Minibinder design against a Streptomyces anti-sigma factor antagonist

Target, the anti-sigma factor antagonist or one domain of it: MGAMMRHPTYDIRERTVNDNTVIELSGELDLMASTELVACLDAVCEAVPSRLVLDLRRVTFLDCSGLALLCRIRNRLAGGRGQLLLVLDDTRHRRLLRLTGLSDTFDIVTDVATALTRTSPPGRSDTSADGGI

Starting binder: LYDEAERLIDELGRRNPKLRGFARLMRRTLRAYRLIDDEQSERALRRAAEMVRQPDDLPFFTNDDLEFLR

The two are predicted to dock like this:
């Protein structure tokens, strides 16, 4: 009961685009946000049959807790037949993913339209000669 | 500053085996914060230090959630 006494510094919005679930996260993805979001995002992962688009373009702060949440979502979708697409255009957040060794863990695009058309099978993203570096 | 956080993260993983994956992720992000070296990174470092001093408040991230970080 008393654990929920602060004003939220984040927001979450769900929408459907052409039968795809798009989750927009905004604000600060820190420990509190990640802890509060985990149950909701677990339920979204269970409900999504094939593709989840997670739009992070409005995220202003991302730390290890936020990264762990993203890893959890990926792991839970990978356990089924779903895929996760991250929409992320901020150079700082992309650099954080690169420096933590997570750039290749996620399918990252810069806009939702691209995410909705991506076929992104694991290890066969159009050509192996192109993606192997 | 970073050295202190790194020591606390190592202790967290050693004393709490179920948090070993999260501790590994924290260590990776600590190294990234040092390289980026901006205001968000400094803020994130202070948040990480608070997390390791209060491990009972840490989230439900299991080692399985983070196993592909190996």
């Amino acid at each position: 009961m008393g654990a929920m006494m602060r004003h939220p510094t984040y927001d979450i919005r769900e929408r459907t685009v052409n039968d795809n679930t798009v989750i927009e996260l905004s604000g600060e993805l820190d420990l509190m946000a990640s802890t509060e979001l985990v149950a909701c995002l677990d339920a979204v992962c269970e409900a999504v049959p094939s593709r989840l688009v997670l739009d992070l373009r409005r995220v202003t702060f991302l730390d290890c807790s936020g990264l762990a949440l993203l890893c959890r979502i990926r792991n839970r979708l990978a356990g089924g037949r779903g895929q996760l697409l991250l929409v992320l255009d901020d150079t700082r957040h992309r650099r954080l993913l690169r420096l933590t060794g997570l750039s290749d863990t996620f399918d990252i695009v810069t806009d939702v339209a691209t995410a909705l058309t991506r076929t992104s099978p694991p290890g066969r993203s159009d050509t192996s000669a192109d993606g192997g570096i | 500053l970073y050295d202190e956080a790194e020591r606390l993260i190592d202790e967290l993983g050693r004393r709490n085996p179920k948090l070993r994956g999260f501790a590994r992720l924290m260590r990776r992000t600590l190294r990234a914060y040092r390289l980026i070296d901006d205001e968000q990174s400094e803020r994130a470092l202070r948040r990480a230090a608070e997390m390791v001093r209060q491990p009972d408040d840490l989230p439900f991230f299991t080692n399985d959630d983070l196993e592909f970080l190996r």

Every structure and every change in binding described here is a computed prediction, unconfirmed by measurement.

1. Problem: Binder Phe22 rests on target Cys64, Ser65 and Ala68, Arg43 pairs with target Glu28, and Phe60 meets target Val38 and Arg72. If we introduce p.Phe22Met, p.Arg43Lys and p.Phe60Tyr, should we expect improvement? Solution: No, expect no meaningful change. Met22 keeps most of the packing and Lys43 keeps the salt bridge, while Tyr60 only grazes Arg72. These conservative swaps seem tolerated together, and the starting binder remains the current lead.

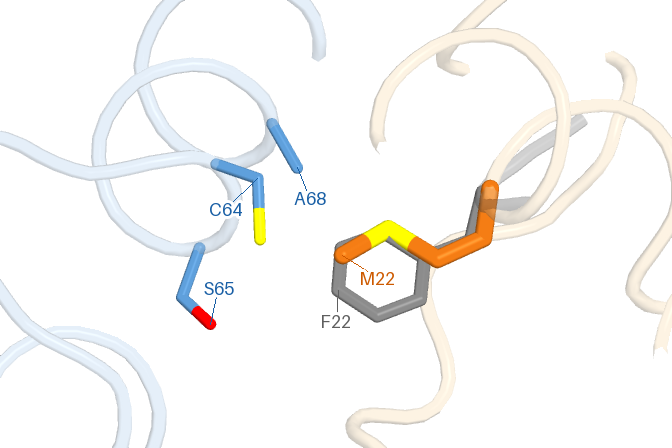
The p.Phe22Met site, with the old side chain gray, the new one orange, and target Cys64, Ser65 and Ala68 blue. In every panel, a dashed line is a polar contact in that particular model; the text goes by what most predictions agree on, which may be fewer bonds.

2. Problem: In the binder's third helix, Arg43 forms a salt bridge with target Glu28, and Arg47 with Glu28 and Asp30. Binder loop residue Asp65 pairs with target Arg72. Do p.Arg43Lys, p.Arg47Asp and p.Asp65Asn together raise affinity? Solution: Yes, predicted affinity improves, and all three are carried forward. Lys43 still packs on target Phe61, and Asn65 gains a backbone hydrogen bond with target Asn75. Yet the salt bridges vanish and Asp47 sits near the like-charged target Asp63, so the contacts do not readily explain the gain.

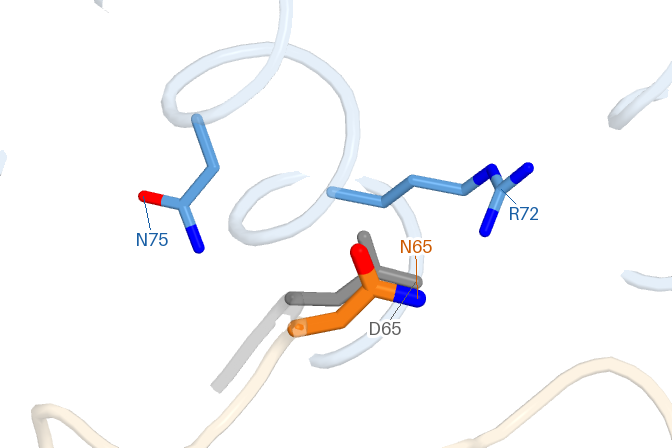
The p.Asp65Asn site with target Arg72 and Asn75.

3. Problem: Binder Arg28 hydrogen-bonds to the backbone of target Thr100, and Ser41 to target Arg92. What is the net effect of p.Arg28Leu and p.Ser41Glu on the current lead? Solution: A net loss in predicted binding. Leu28 still packs on Thr100 but its side chain cannot hydrogen-bond, and Glu41 finds no steady partner. Binder Gln40 also lets go of Arg92. The lost polar contacts may together account for the decline.

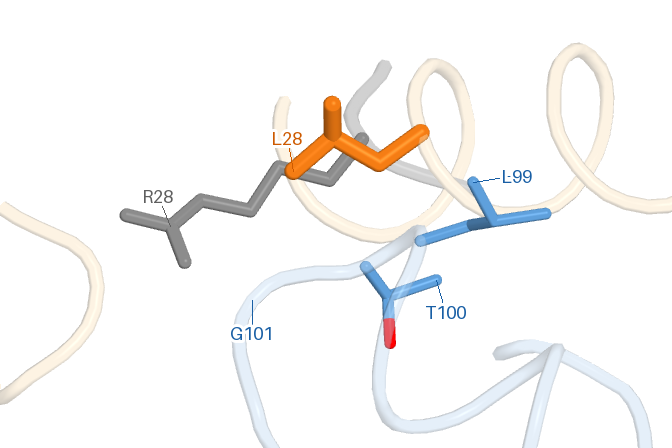
The p.Arg28Leu site with target Leu99, Thr100 and Gly101.

4. Problem: Binder loop residue Phe61 lies against target Leu31, Ser65 and Ala68. How does the p.Phe61Gln candidate bind compared with the current lead? Solution: It is predicted to bind about as well, and is not adopted. Gln61 only brushes those residues, but binder Phe60 picks up target Ala68 and Leu69, perhaps compensating for the missing ring.

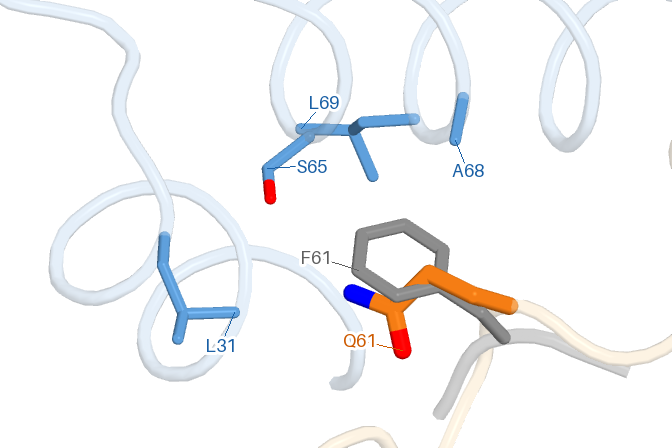
The p.Phe61Gln site with target Leu31, Ser65, Ala68 and Leu69.

5. Problem: Binder Leu35 touches target Leu99, Met51 touches target Leu31 and Cys64, and Asp57 has no steady partner. What's the likely effect of p.Leu35Ala, p.Met51Ile and p.Asp57Leu? Solution: Likely a loss in binding. Ala35 trades its packing for a backbone hydrogen bond with target Arg95. Leu57 reaches Leu31 as binder Leu58 leaves it, and Ile51 keeps Leu31 but loses Cys64. Branched isoleucine may lack methionine's reach, though no mutation is isolated here.

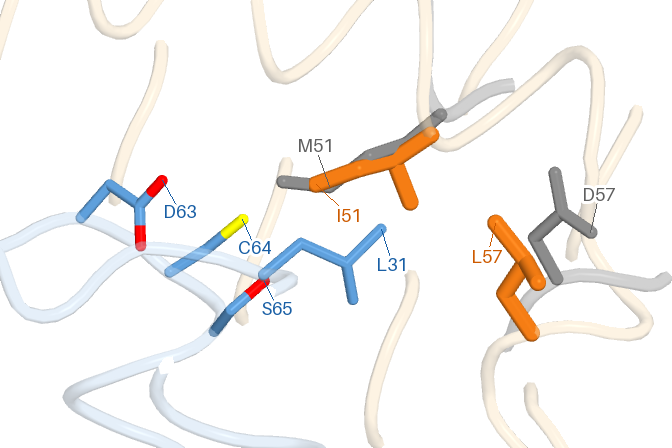
The p.Met51Ile and p.Asp57Leu sites with target Leu31, Asp63, Cys64 and Ser65.

6. Problem: Binder Gln40 hydrogen-bonds to target Arg92 and the Thr60 backbone, and both it and Ala44 pack on target Phe61. With p.Gln40Phe and p.Ala44Leu, is binding predicted to drop? Solution: Yes, steeply. Phe40 packs on target Phe61 and Arg92 but makes neither hydrogen bond, and Leu44 leaves Phe61, merely skimming target Cys64. Added hydrophobic bulk seems a poor substitute for a close, polar fit.

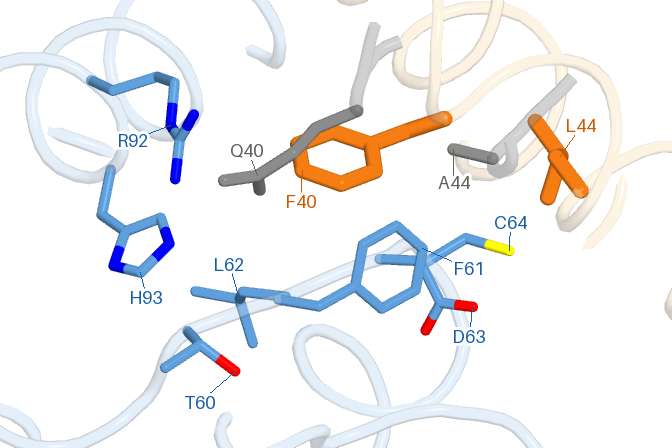
The p.Gln40Phe and p.Ala44Leu sites with target Thr60, Phe61, Cys64 and Arg92.

7. Problem: Leu35, in the binder's second helix, leans on target Leu99. If we introduce p.Leu35Ala alone, should we expect improvement? Solution: No, expect essentially no change, so the current lead stands. Ala35 again makes a backbone hydrogen bond with target Arg95. The leucine seems dispensable, which suggests that the loss in candidate 5 involves position 51 or 57.

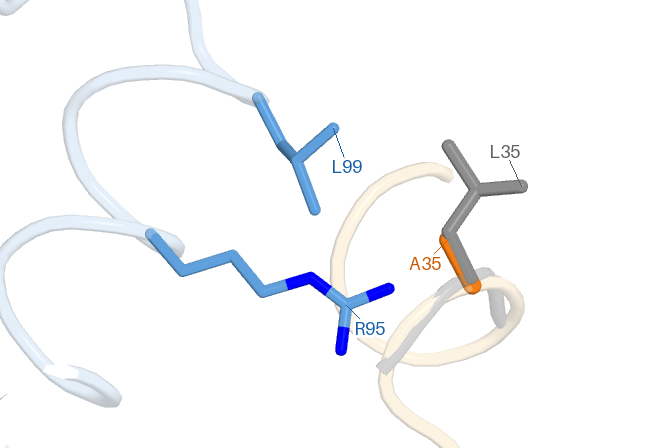
The p.Leu35Ala site with target Arg95 and Leu99.

8. Problem: Binder Thr29 packs on target Cys64 and Thr100, while Gln40 hydrogen-bonds to target Thr60 and Arg92. Do p.Thr29Met and p.Gln40Asp raise affinity? Solution: No, they reduce predicted affinity. Met29 shifts from Thr100 to target Asp63. Asp40 gains a salt bridge with Arg92, but the Thr60 bond goes, as do Arg92's contacts with binder Asp38 and Ser41. Aspartate lacks glutamine's length and hydrogen-bond donor, which may matter, though Met29 could also contribute.

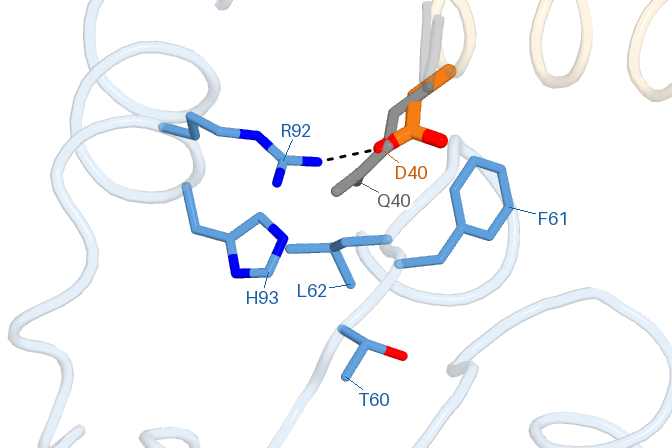
The p.Gln40Asp site with target Thr60, Phe61 and Arg92.

9. Problem: In the binder's second helix, Leu25 touches target Leu67 and Ala68, and Ala32 touches target Leu99. What is the net effect of p.Leu25Val and p.Ala32Gln? Solution: A net gain in predicted binding, and both join the current lead. Val25 packs on target Thr100 and Leu102, while Gln32 spans target Leu96 and Leu99. Binder Phe22 takes over Leu67, and Arg28 loses its hydrogen bond. Shrinking one side chain and lengthening the other may seat the helix better on this leucine-rich surface.

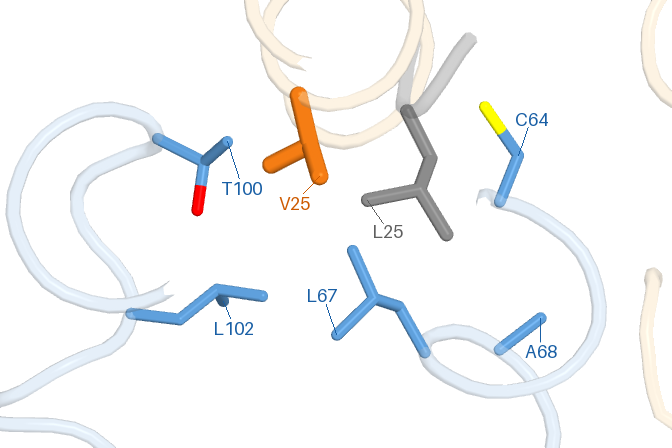
The p.Leu25Val site with target Leu67, Ala68, Thr100 and Leu102.

10. Problem: Binder Gln40 still bonds to target Thr60 and Arg92, whereas the binder's own Phe61 now has no steady contact. How does a candidate with p.Gln40Phe and p.Phe61Leu compare with the current lead? Solution: It is predicted to bind far more weakly, with no reliable bound structure from which to read contacts. Since binder position 61 tolerated glutamine earlier, suspicion falls on Phe40.

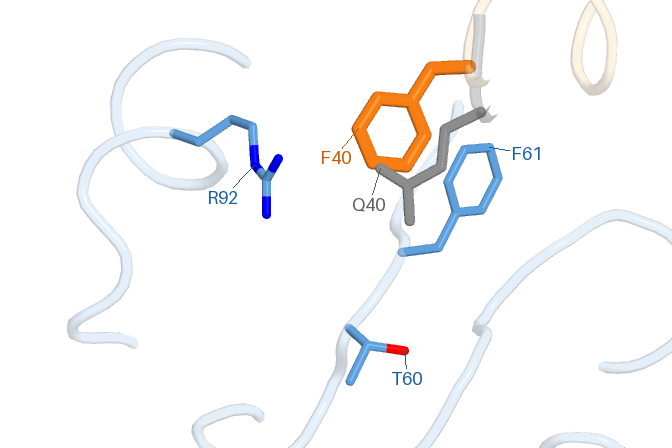
The p.Gln40Phe site with target Thr60, Phe61 and Arg92.

11. Problem: Binder Gln40 lies on target Phe61 while making those two hydrogen bonds. What's the likely effect of p.Gln40Phe by itself? Solution: Likely a large loss in binding. The ring packs on target Thr60 and Phe61 but forms neither bond. This mutation is sufficient for a steep decline, probably because the target's exposed loop backbone needs a polar partner.

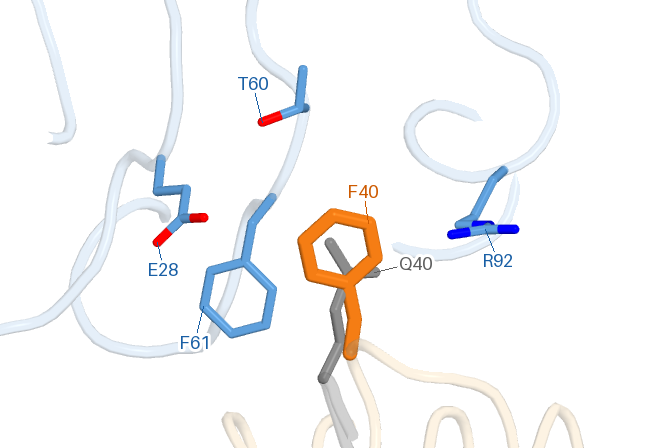
The p.Gln40Phe site with target Glu28, Thr60, Phe61 and Arg92.

12. Problem: Met51, in the binder's third helix, reaches target Leu31, Cys64 and Ser65. With p.Met51Tyr, is binding predicted to drop? Solution: Yes, sharply. Tyr51 retains only Leu31, and binder Pro59 and Phe60 each lose a contact. Isoleucine also missed Cys64, so this spot appears to suit a slender, flexible side chain.

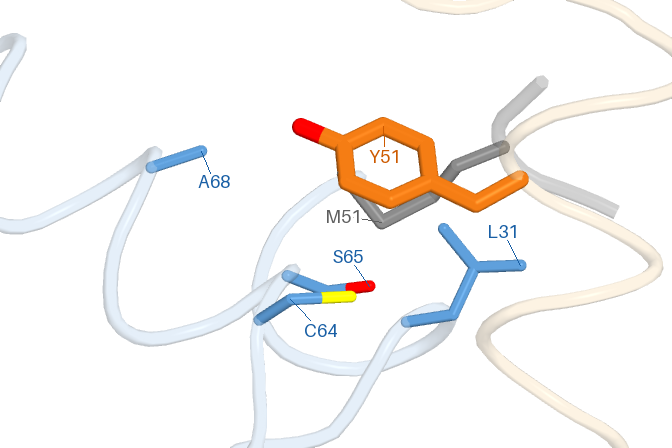
The p.Met51Tyr site with target Leu31, Cys64, Ser65 and Ala68.

13. Problem: Binder loop residue Phe60 now covers target Ser34, Thr35, Val38, Ser65, Ala68, Leu69 and Arg72. If we introduce p.Phe60Asp, should we expect improvement? Solution: No, expect a decline. Asp60 abandons the patch and scarcely reaches Arg72, despite their opposite charges. A short carboxylate is probably ill-suited to this largely uncharged surface between two helices.

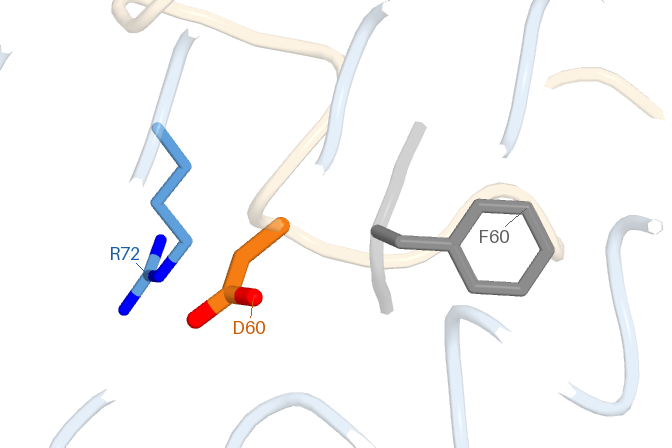
The p.Phe60Asp site with target Arg72, the old binder overlaid on the new pose.

14. Problem: Binder Glu50 packs against target Leu31. Does p.Glu50Asp raise affinity? Solution: No, it greatly reduces predicted affinity. Asp50 holds no steady contact, and binder Asp47 loses its hydrogen bond to the Leu31 backbone. With charge unchanged, the likely causes are shorter reach and aspartate's poorer fit in a helix.

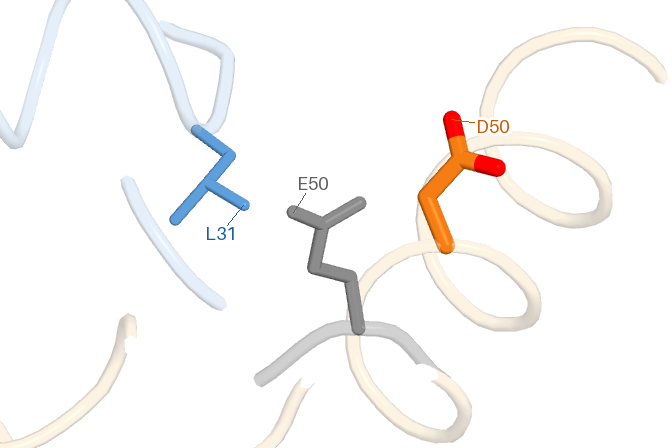
The p.Glu50Asp site with target Leu31.

15. Problem: Ala48, in the binder's third helix, only grazes target Cys64. What is the net effect of p.Ala48Leu? Solution: A large net loss in predicted binding. Leu48 makes no better contact, while binder Tyr33 loses both target Phe61 and its hydrogen bond to the Leu62 backbone. The extra bulk may disturb how the binder's helices sit together.

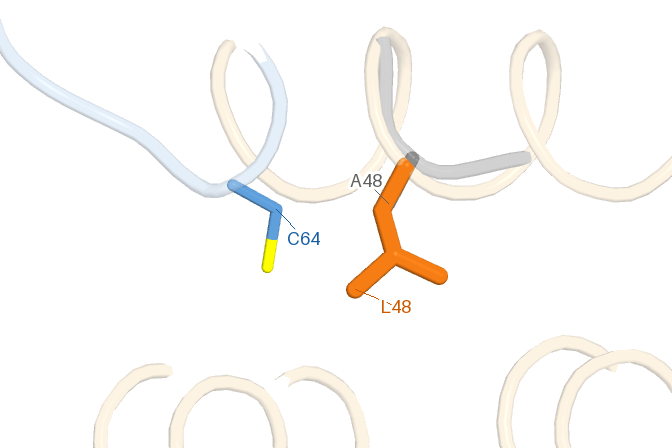
The p.Ala48Leu site with target Cys64.

16. Problem: Binder Val25 rests on target Thr100 and Leu102, and Arg28 on Thr100. How does a candidate with p.Val25His and p.Arg28Leu compare with the current lead? Solution: It is predicted to bind much more weakly, and its placement is uncertain. A polar ring may fit badly where aliphatic side chains have served, but Leu28 also featured in an earlier decline, so neither can be singled out.

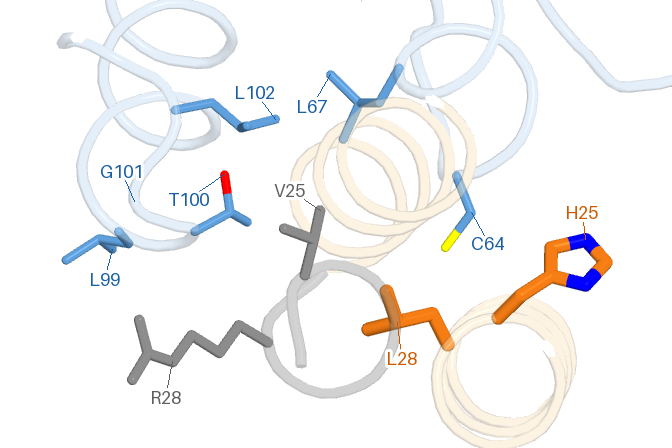
The p.Val25His and p.Arg28Leu sites, overlaid on the earlier pose, with target Leu99, Thr100 and Leu102.

17. Problem: Binder Phe22 packs on target Leu67 and Ala68, Gln40 bonds to target Thr60 and Arg92, and Lys43 now pairs with target Glu28 and Asp30. What's the likely effect of p.Phe22Leu, p.Gln40Phe and p.Lys43Glu? Solution: Likely a severe loss in binding, with no dependable model of the complex. Phe40 alone could explain it. Glu43 would also face two acids, but its share, like that of Leu22, is unknown.

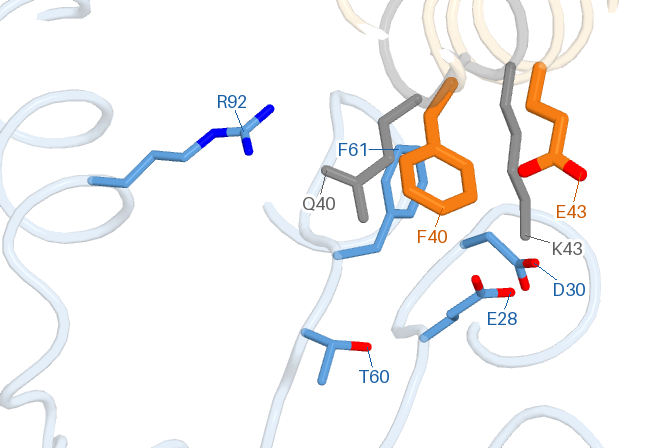
The p.Gln40Phe and p.Lys43Glu sites, overlaid on the earlier pose, with target Glu28, Asp30, Thr60 and Arg92.

18. Problem: Binder Phe60 spreads across the target from Ser34 and Thr35 to Ala68 and Arg72. With p.Phe60Met, is binding predicted to drop? Solution: No, it is predicted to rise, and Met60 joins the current lead. It covers less surface, keeping Ser34, Thr35 and Ala68, but binder Pro59 gains Thr35 and binder Thr62 hydrogen-bonds to Arg72. Unlike aspartate, methionine stays nonpolar, and it may let the loop settle better than a rigid ring does.

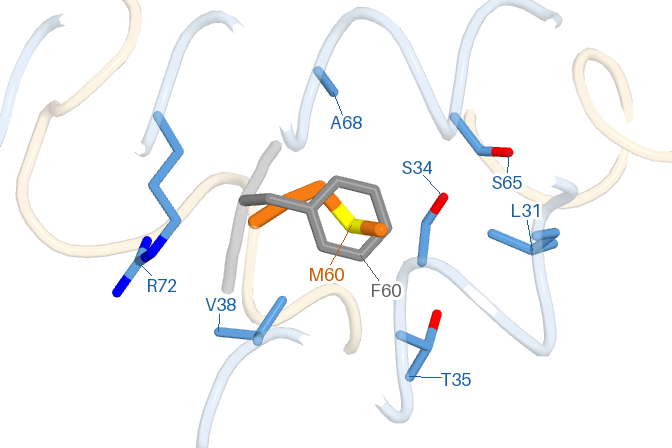
The p.Phe60Met site with target Ser34, Thr35, Ala68 and Arg72.

19. Problem: Binder Asp47 hydrogen-bonds to the target Leu31 backbone near target Asp63, Glu50 packs on Leu31, and Asp64 brushes target Asn75. If we introduce p.Asp47Leu, p.Glu50Ser and p.Asp64Ala, should we expect improvement? Solution: No, expect a steep decline, with no trustworthy bound arrangement. Leucine removes a like-charge clash but cannot supply a side-chain hydrogen bond, and serine, like aspartate, shortens position 50. Both changes could loosen the hold on Leu31, though the three mutations are not separated.

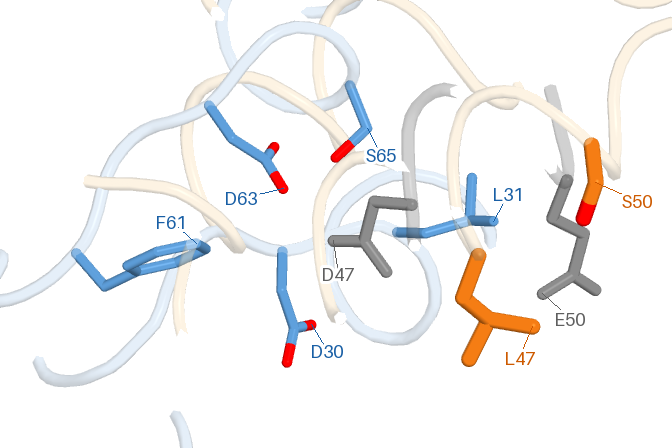
The p.Asp47Leu and p.Glu50Ser sites, overlaid on the earlier pose, with target Asp30, Leu31 and Asp63.

The best design is candidate 18, which carries p.Leu25Val, p.Ala32Gln, p.Arg43Lys, p.Arg47Asp, p.Phe60Met and p.Asp65Asn. It is predicted to bind far better than the starting binder, through a confidently modelled interface.

Final binder: LYDEAERLIDELGRRNPKLRGFARVMRRTLRQYRLIDDEQSEKALRDAAEMVRQPDDLPMFTNDNLEFLR

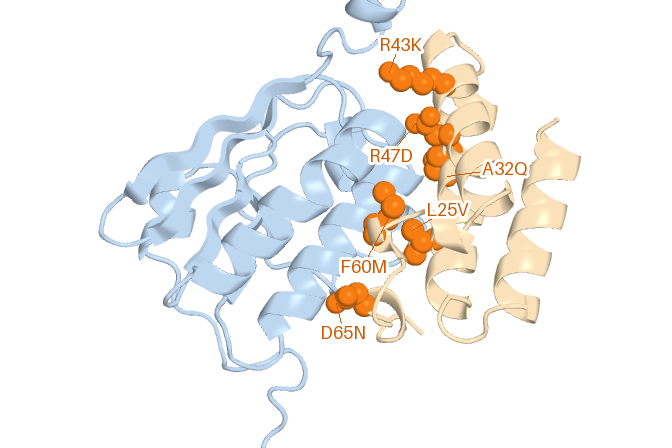
The final complex, target pale blue and binder pale orange, with side chains that differ from the start as orange spheres.

What does this target want? Along the binder's second helix, the predictions favor Phe22 on target Leu67 and Ala68, and compact Val25 paired with longer Gln32 over target Leu96, Leu99, Thr100 and Leu102. Binder Tyr33 bonds to the target's Leu62 backbone.

In the third helix, they favor Gln40 as a hydrogen-bond partner for the target's Thr60 backbone, positive Lys43 beside target Glu28 and Asp30, and a small residue at 48. Target Leu31 is held by binder Asp47, full-length Glu50 and flexible Met51. In the binder's loop, they favor nonpolar, pliable Met60, with Thr62 and Asn65 bonding to target Arg72 and Asn75, and Phe68 and Leu69 on target Cys71.

The predictions disfavor aromatic rings at binder positions 40 and 51, bulk at 48, shortening at 50 and aspartate at 60. Positions 35 and 61 appear more forgiving. Throughout, side-chain shape and backbone hydrogen bonds seem better guides than added bulk or extra salt bridges.